Reading an antibody interface on a LytTR-type domain

The surface this antibody covers is built largely from strands, flanked by loops and a helical stretch. It offers tyrosine, valine and leucine side chains for packing, alongside several acidic groups. The target is an HTH LytTR-type domain-containing protein from Bacillales, and the binder is an antibody Fv.

Target sequence: MRLIASQSYLTVTRVIKWNKQHYITNEHELYLYEEKIVTKMEQFLIEDVYDITYRPFSTEFGFLYLHTNRGVFPFRTKNKPYQFIEEYKGLRKNNE

Starting antibody: VH: QVQLVQSGAEVKKPGASVKVSCKASGYTFTSYLIHWVRQAPGQGLEWMGRIFPRTRSTKYAPRLQDRVTMTRDTSTSTVYMELSSLRSEDTAVYYCARADDFNGIDYWGQGTTVTVSS VL: DVVMTQSPLSLPVTLGQPASISCKSSQSLKQPGLDGNLHWFQQRPGQSPRRLIYKISNRASGVPDRFSGSGSGTDFTLKISRVEAEDVGVYYCMQDLYKPHTFGQGTRLEIK

The two are predicted to dock like this:
């Protein structure tokens, strides 16, 4: 299956060590394939993803949202995911 | 209990068409893919294609895409596979099989024997 | 098409002995985020296939722990630690990463 685009996203895990709170940030990828979007935890058929939206909350950071048959899935980004969204829209049009 | 119950055996002449049904029960019909796989006598398994019942989206094996059509009826939780312009090499047992997005095929129908003879 | 090549095609085994079936793909089944598009099915004489192992190494519900799967990339293996009489049948590997989805030729396991 051809990989079309990818988009980095972050998760933040709180851990308690030495009686202090520490935050661990992990980087993952969203992968856009011809028939699916693949995340760390989930896979979505393109036909089950109705829209992808982006909401910035600072100059670089924001949330990418997958709007799916299973609800809305947020992904915290460090960059603007406009290429990923553009490629998704191109696929959506061709797979109809 | 997930169950896929297929229509009965068919005998056809070359050039005819056959339509096999697969009735699903025991799960949310629109949440899973249905694949069709056939097995010629004494031979292995050949993937024919799949349908997603929620959207009617289909993908067919390239060797068969000119002759195969997959449809569904959500009110009866049933998928159909129609194969046209039948040839003797289409003699096989035809299976429907359920699959999810991540784990692939998990349940199979009982099979439908289609015999194409002159 | 991705060709799935099983060996051996015929596997006579003495009861209680181990068995091993190889499945090799003509293309790597490893892609970013898409691991585990290799599955094993068992077809007992006169029956429909049933799911045995999914995503390389996960046993399906009701499958005894004497069955195990392993591998990556192009090379995959199904192992039975101690063959029992009920294990007689044909074993198929399948890839579902590329279209068309393809099966190995099958390995016929027999008790000898």
């Amino acid at each position: 299956m051809r990989l079309i685009a990818s988009q980095s996203y972050l998760t933040v895990t709180r851990v308690i060590k030495w009686n202090k709170q520490h935050y661990i940030t992990n980087e993952h990828e969203l992968y856009l394939y011809e028939e699916k979007i693949v995340t760390k935890m989930e896979q979505f058929l393109i036909e089950d993803v109705y829209d992808i939206t982006y909401r910035p909350f600072s100059t670089e950071f924001g949330f990418l949202y997958l709007h799916t048959n299973r609800g809305v899935f947020p992904f915290r980004t460090k960059n603007k995911p406009y290429q990923f969204i553009e490629e998704y829209k191109g696929l959506r049009k061709n797979n109809e | 209990q997930v169950q896929l119950v297929q229509s009965g055996a068919e005998v056809k002449k070359p050039g005819a068409s056959v339509k096999v049904s697969c009735k699903a029960s025991g799960y949310t019909f629109t949440s899973y893919l249905i694949h069709w796989v056939r097995q010629a006598p004494g031979q292995g398994l050949e993937w024919m294609g799949r349908i997603f019942p929620r959207t009617r989206s289909t993908k067919y094996a390239p060797r068969l895409q000119d002759r195969v059509t997959m449809t569904r009826d959500t009110s009866t939780s049933t998928v159909y596979m129609e194969l046209s312009s039948l040839r003797s090499e289409d003699t096989a047992v035809y299976y429907c099989a359920r699959a999810d997005d991540f784990n692939g095929i998990d349940y199979w129908g009982q099979g439908t024997t289609v015999t194409v003879s002159s | 098409d991705v060709v799935m090549t099983q060996s051996p095609l015929s596997l006579p085994v003495t009861l209680g002995q181990p068995a091993s079936i190889s499945c090799k793909s003509s293309q790597s089944l490893k892609q970013p985020g898409l691991d585990g598009n290799l599955h094993w099915f068992q077809q007992r004489p006169g029956q429909s296939p049933r799911r045995l192992i999914y995503k390389i190494s996960n046993r399906a519900s009701g499958v005894p722990d004497r069955f195990s799967g392993s591998g990556s990339g192009t090379d995959f293996t199904l192992k039975i630690s101690r063959v029992e009489a009920e294990d007689v049948g044909v074993y198929y590997c399948m890839q579902d990463l590329y279209k068309p989805h393809t099966f190995g030729q099958g390995t016929r396991l027999e008790i000898k």

All structures and outcomes here come from computational predictions of the interface, not from measurements. Antibody residues are marked heavy or light and numbered sequentially along each chain. Each mutant is made from, and compared with, the best design so far, called the reference.

1. Q: Does heavy Arg54Lys with light Gly33Ile cost us any binding? A: Yes, predicted binding falls sharply. In the reference, heavy Arg54 in CDR-H2 forms a salt bridge with target Asp48, while light Gly33 in CDR-L1 grazes target Tyr31, Val38 and Gln43. The mutant cannot be placed reliably. Lysine may fail to reproduce arginine's geometry, or isoleucine may crowd the surface.

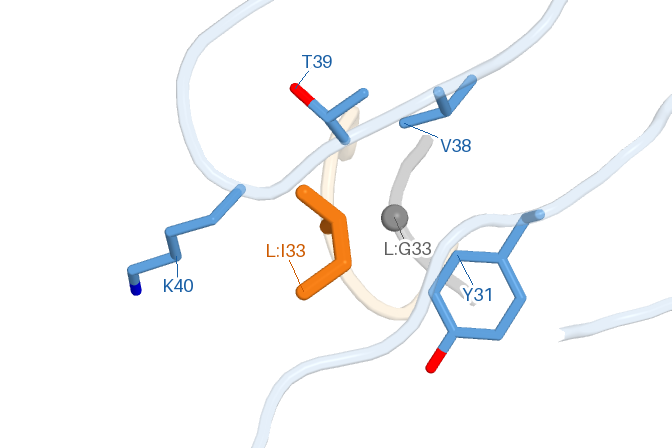
Light Gly33Ile laid onto the reference pose, with the old residue gray, the new one orange, and target Tyr31, Val38, Thr39 and Lys40 blue. Dashes in these pictures mark polar contacts in a single prediction; the discussion ignores those that don't recur across predictions.

2. Q: Would heavy Arg54Glu with heavy Lys59Ser bind better or worse than the reference? A: Far worse, by prediction. No dependable pose emerges, but the charges suggest a reason: glutamate puts an acid where arginine pairs with target Asp48. Serine also removes a positive charge lying at the edge of target Glu35.

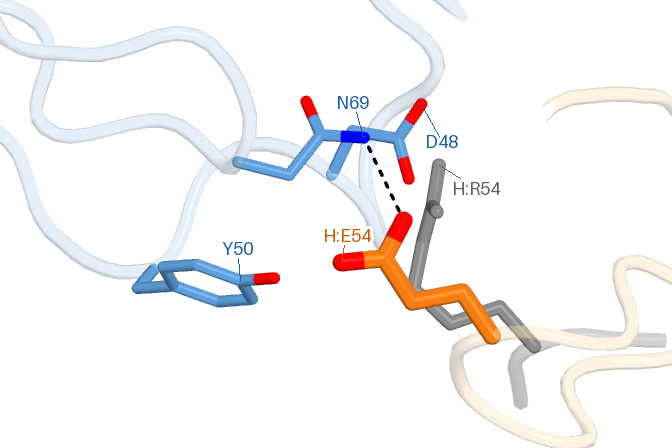
Heavy Arg54Glu with target Asp48, Tyr50 and Asn69.

3. Q: Would dropping heavy Phe102Leu with light Gly33Leu from the panel mean missing a better binder? A: No, modelled binding declines steeply. Heavy Phe102 in CDR-H3 rests against target Gln43 in the reference, and the mutant's placement is uncertain. A second bulky replacement for light Gly33 hints at limited room there, although the lost ring may also matter.

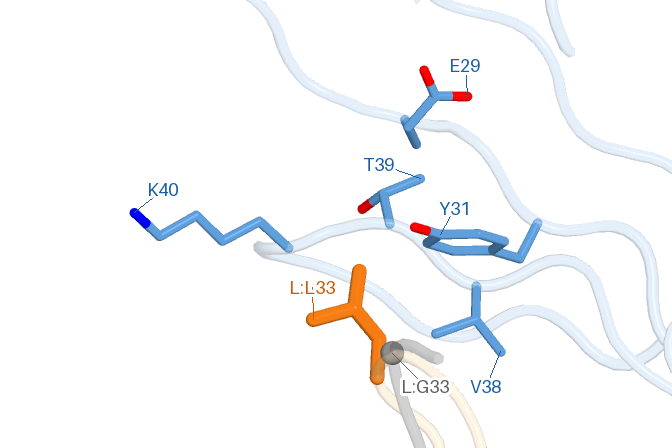
Light Gly33Leu with target Glu29, Tyr31, Val38 and Lys40.

4. Q: Does heavy Arg54His alone cost us anything? A: Yes, computed binding weakens, and no trustworthy pose results. This mutation isolates the arginine. Histidine is shorter and mostly neutral, so it probably cannot replace the salt bridge to target Asp48.

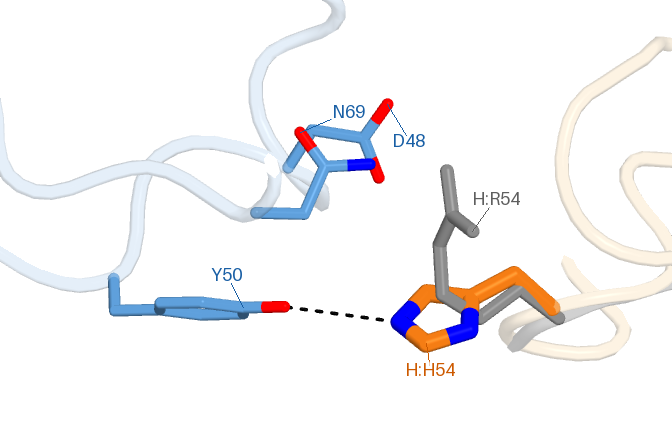
Heavy Arg54His with target Asp48, Tyr50 and Asn69.

5. Q: Would heavy Phe102Thr with light Pro32Tyr bind better or worse? A: Much worse is the prediction. In the reference, light Pro32 lies against target Tyr31 and its backbone hydrogen-bonds to target Tyr33. The new contacts are unresolved. Removing proline may loosen CDR-L1, while threonine offers target Gln43 less surface than phenylalanine does.

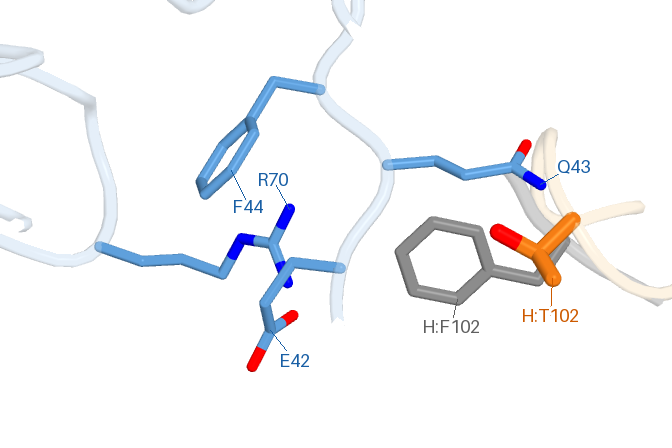
Heavy Phe102Thr laid onto the reference pose, with target Glu42, Gln43 and Phe44.

6. Q: If we set aside heavy Leu33Phe with light Leu34Gly, do we miss a better binder? A: No, expected binding drops a long way. Light Leu34 covers target Tyr33 and Val38, whereas heavy Leu33 only brushes target Leu45. With no reliable model of the mutant complex, we can only infer that glycine leaves a gap or that phenylalanine fits poorly.

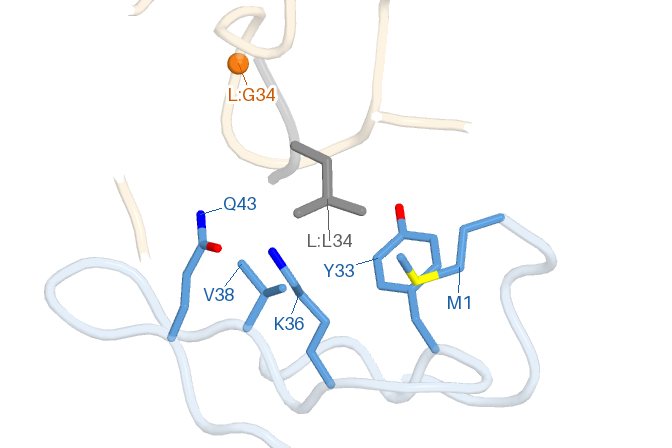
Light Leu34Gly laid onto the reference pose, with target Tyr33, Lys36 and Val38.

7. Q: Does heavy Asp101Leu with heavy Phe102Met cost us binding? A: No, it brings a large predicted gain. Heavy Asp101 touches target Leu45 and makes a backbone hydrogen bond to target Lys36, but sits near the like charge of target Asp48. Leucine gives up that bond and packs across target Gln43, Phe44 and Leu45, while methionine keeps the contact with target Gln43. Less repulsion and broader packing plausibly explain the gain, though neither mutation is tested alone. Both enter the reference.

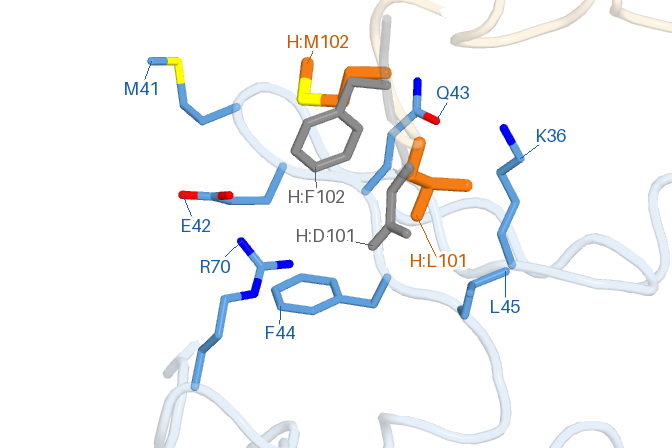
Heavy Asp101Leu and Phe102Met with target Lys36, Met41, Gln43, Phe44 and Leu45.

8. Q: Would heavy Thr55Lys with light Lys99Arg bind better or worse than this reference? A: Worse, as modelled. Heavy Thr55 both packs against and hydrogen-bonds to target Glu47, whereas lysine makes only a bond to that residue's backbone. Light Arg99 in CDR-L3 preserves the salt bridge to target Glu35, so losing the threonine's close fit seems the likelier cause.

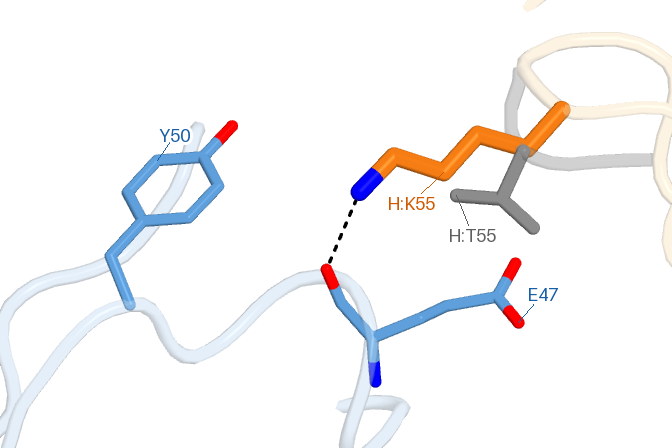
Heavy Thr55Lys with target Glu47 and Tyr50.

9. Q: Would leaving out heavy Phe52His mean missing a better binder? A: Yes, it is predicted to bind better, and it becomes the reference. Histidine retains the ring's contacts with target Leu45, Glu47 and Asp48 and adds a hydrogen bond to the last. Nearby, heavy Arg54 gains hydrogen bonds to target Tyr50 and the target Glu47 backbone, plus contact with target Asn69. A ring that can donate a hydrogen bond appears to suit this acidic patch.

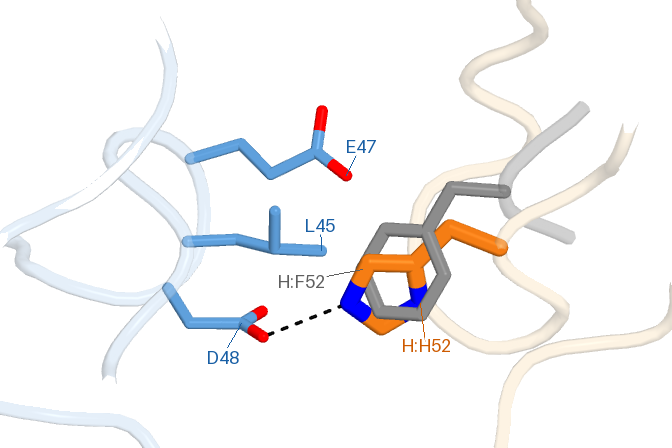
Heavy Phe52His with target Leu45, Glu47 and Asp48.

10. Q: Is there a cost to heavy Ser57His with heavy Leu101Thr? A: No, computed binding stays about level, and the reference is kept. Histidine retains serine's hydrogen bond to target Glu47 and adds packing. Threonine trades target Phe44 for contact and a backbone hydrogen bond with target Lys36. Elsewhere, heavy Leu33 replaces heavy His52 against target Leu45, and heavy Arg54 loses target Tyr50 and Asn69. The gains and losses may cancel.

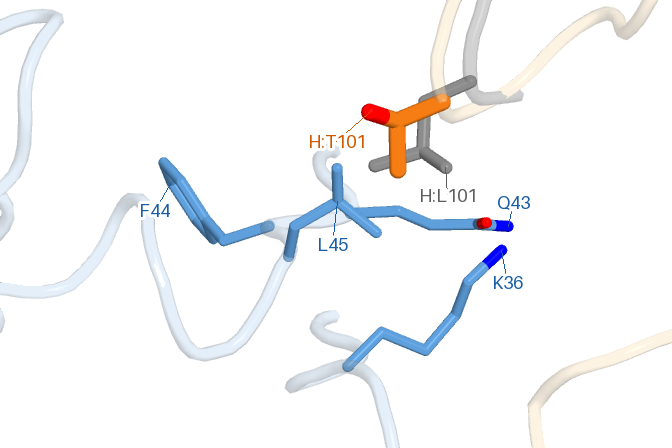
Heavy Leu101Thr with target Lys36, Gln43, Phe44 and Leu45.

11. Q: Would light Pro32Phe with light Leu34Met bind better or worse? A: Far worse in the prediction, with no convincing placement. The reference proline now nestles against target Leu3 and Tyr31, and the leucine against target Tyr33 and Val38. Both replacements are hydrophobic, which suggests that this patch also demands a particular shape.

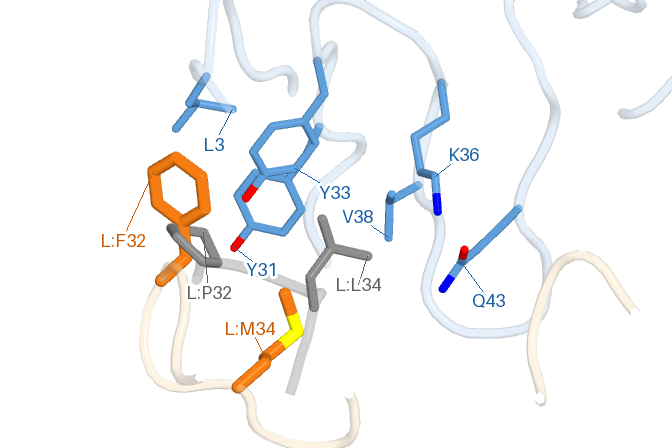
Light Pro32Phe and Leu34Met laid onto the reference pose, with target Leu3, Tyr31, Tyr33 and Val38.

12. Q: Do we miss a better binder by dropping heavy Ser57Asn with light Pro32Asn? A: No, predicted binding is much poorer. The mutant's pose is too uncertain to show whether asparagine keeps serine's bond to target Glu47. A small polar replacement for light Pro32 now fares as badly as the aromatic ones, pointing to proline's rigidity, although each comes with a second mutation.

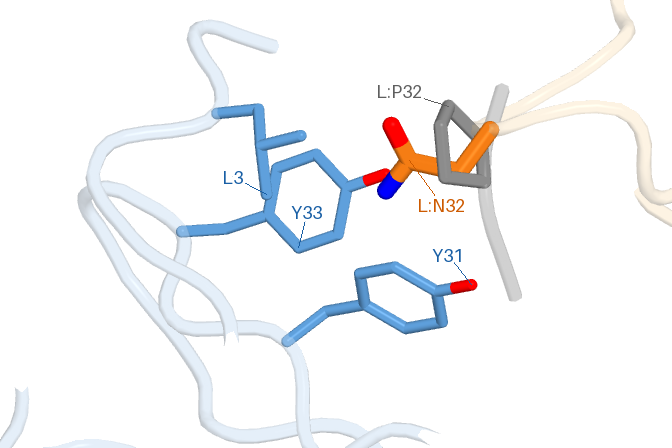
Light Pro32Asn laid onto the reference pose, with target Leu3, Tyr31 and Tyr33.

13. Q: Does light Lys99Tyr cost us anything? A: No, modelled binding roughly holds. The salt bridge to target Glu35 gives way to a hydrogen bond and packing with the same residue, apparently an even exchange. The reference keeps its lysine.

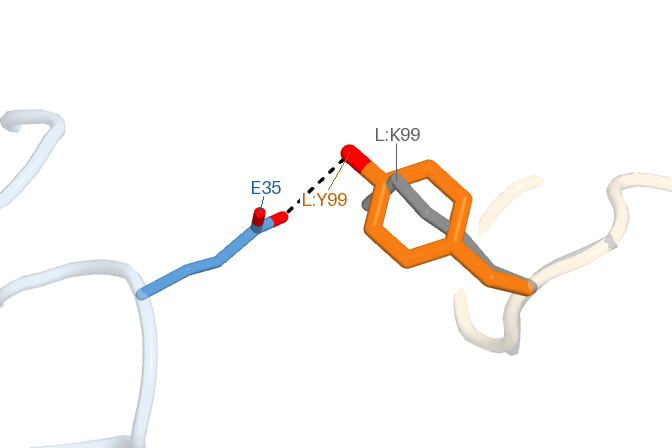
Light Lys99Tyr with target Glu35.

14. Q: Would heavy His52Tyr with heavy Arg56Gly bind better or worse? A: Better, by prediction, and both mutations are carried forward. Like histidine, tyrosine lies against target Leu45, Glu47 and Asp48 and hydrogen-bonds to the aspartate. Heavy position 56 has no lasting target contact before or after, and heavy Arg54 loses its bond to the target Glu47 backbone. These contacts do not explain the gain.

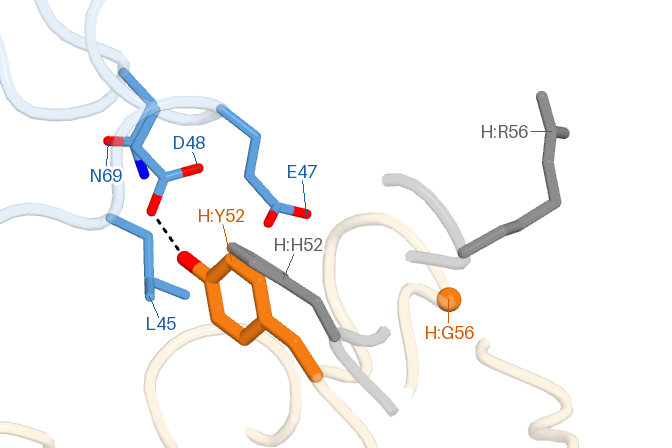
Heavy His52Tyr and Arg56Gly with target Leu45, Glu47, Asp48 and Asn69.

15. Q: Would omitting heavy Tyr52Phe with light Leu34Asn mean missing a better binder? A: No, computed binding falls greatly, leaving no credible pose. Phenylalanine lacks the hydroxyl for bonding to target Asp48, and asparagine brings a polar group where leucine meets target Tyr33, Lys36 and Val38. Earlier designs dock with heavy Phe52, so suspicion leans toward the light mutation.

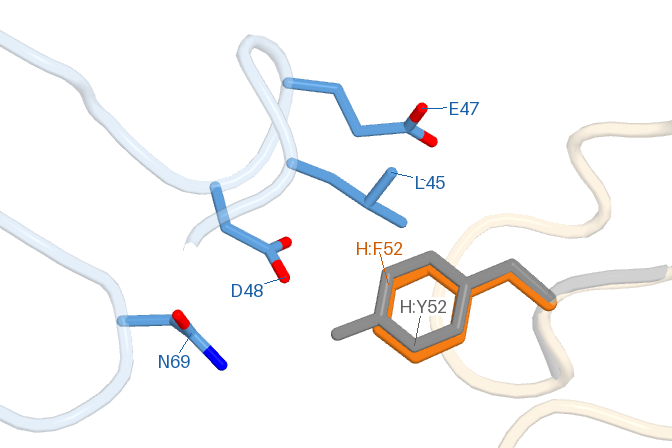
Heavy Tyr52Phe laid onto the reference pose, with target Leu45, Glu47 and Asp48.

16. Q: Does heavy Leu101His with light Gly33Ala cost us binding? A: Yes, expected binding declines. Histidine adds hydrogen bonds with target Lys36 and Gln43 but loses target Phe44. Alanine settles against target Tyr31, light Pro32 loses target Leu3, and light Leu97 gains a backbone bond with target Met1. The added bonds seem not to repay the lost packing, though either mutation could be responsible.

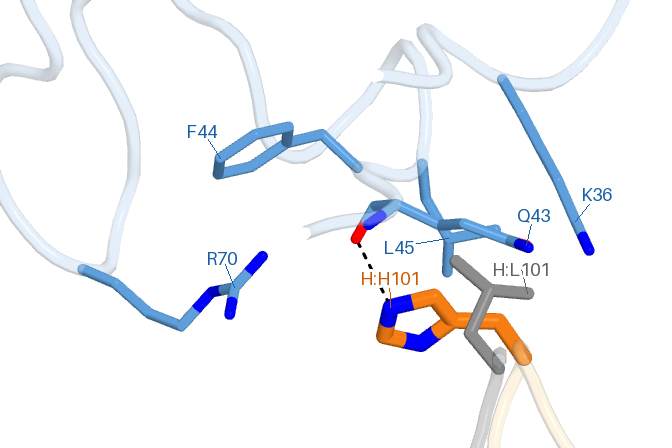
Heavy Leu101His with target Lys36, Gln43, Phe44 and Leu45.

17. Q: Would heavy Leu101Asp with light Gln31Trp bind better or worse? A: Worse than the reference, as predicted. Aspartate forms a salt bridge with target Lys36 but gives up target Gln43 and Phe44. Tryptophan stays against target Tyr33 and swaps glutamine's hydrogen bond to the target Met1 backbone for packing. These losses may outweigh the gains, which include heavy Arg54 bonding to the target Glu47 backbone and heavy Lys59 meeting target Glu35.

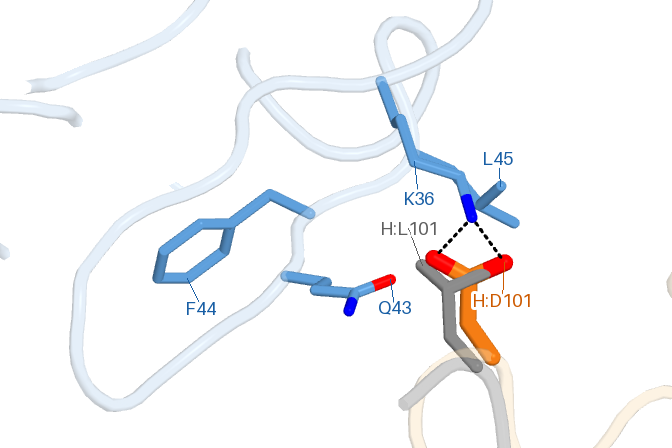
Heavy Leu101Asp with target Lys36, Gln43, Phe44 and Leu45.

The best design overall is mutant 14, which has a confidently modelled interface and is predicted to bind far better than the start. It differs from the start by heavy Phe52Tyr, Arg56Gly, Asp101Leu and Phe102Met.

Final antibody: VH: QVQLVQSGAEVKKPGASVKVSCKASGYTFTSYLIHWVRQAPGQGLEWMGRIYPRTGSTKYAPRLQDRVTMTRDTSTSTVYMELSSLRSEDTAVYYCARADLMNGIDYWGQGTTVTVSS VL: DVVMTQSPLSLPVTLGQPASISCKSSQSLKQPGLDGNLHWFQQRPGQSPRRLIYKISNRASGVPDRFSGSGSGTDFTLKISRVEAEDVGVYYCMQDLYKPHTFGQGTRLEIK

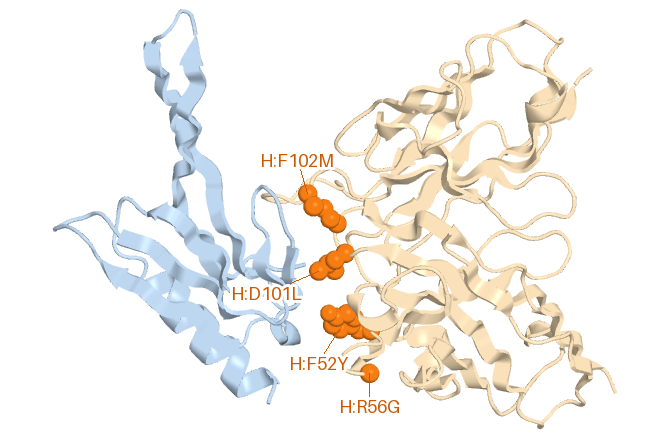
The final complex, with the target pale blue, the binder pale orange and the side chains that differ from the start as orange spheres.

What does this target want from a binder? Around target Glu47 and Asp48, the predictions favor a hydrogen-bonding ring at heavy 52, arginine at heavy 54, threonine at heavy 55 and a donor such as serine at heavy 57. Along target Gln43 to Leu45, they favor leucine at heavy 101 paired with methionine at heavy 102. Threonine at heavy 101 is tolerated in one combination, while mutants with aspartate or histidine there fare worse.

Over target Tyr31, Tyr33 and Val38, the predictions favor an intact CDR-L1, with polar light Gln31, rigid light Pro32, tiny light Gly33 and hydrophobic light Leu34, although that evidence comes entirely from paired mutations. Target Glu35 accepts either lysine or tyrosine at light 99. The changes to avoid are replacing heavy Arg54, reshaping CDR-L1 and placing negative charge near target Asp48.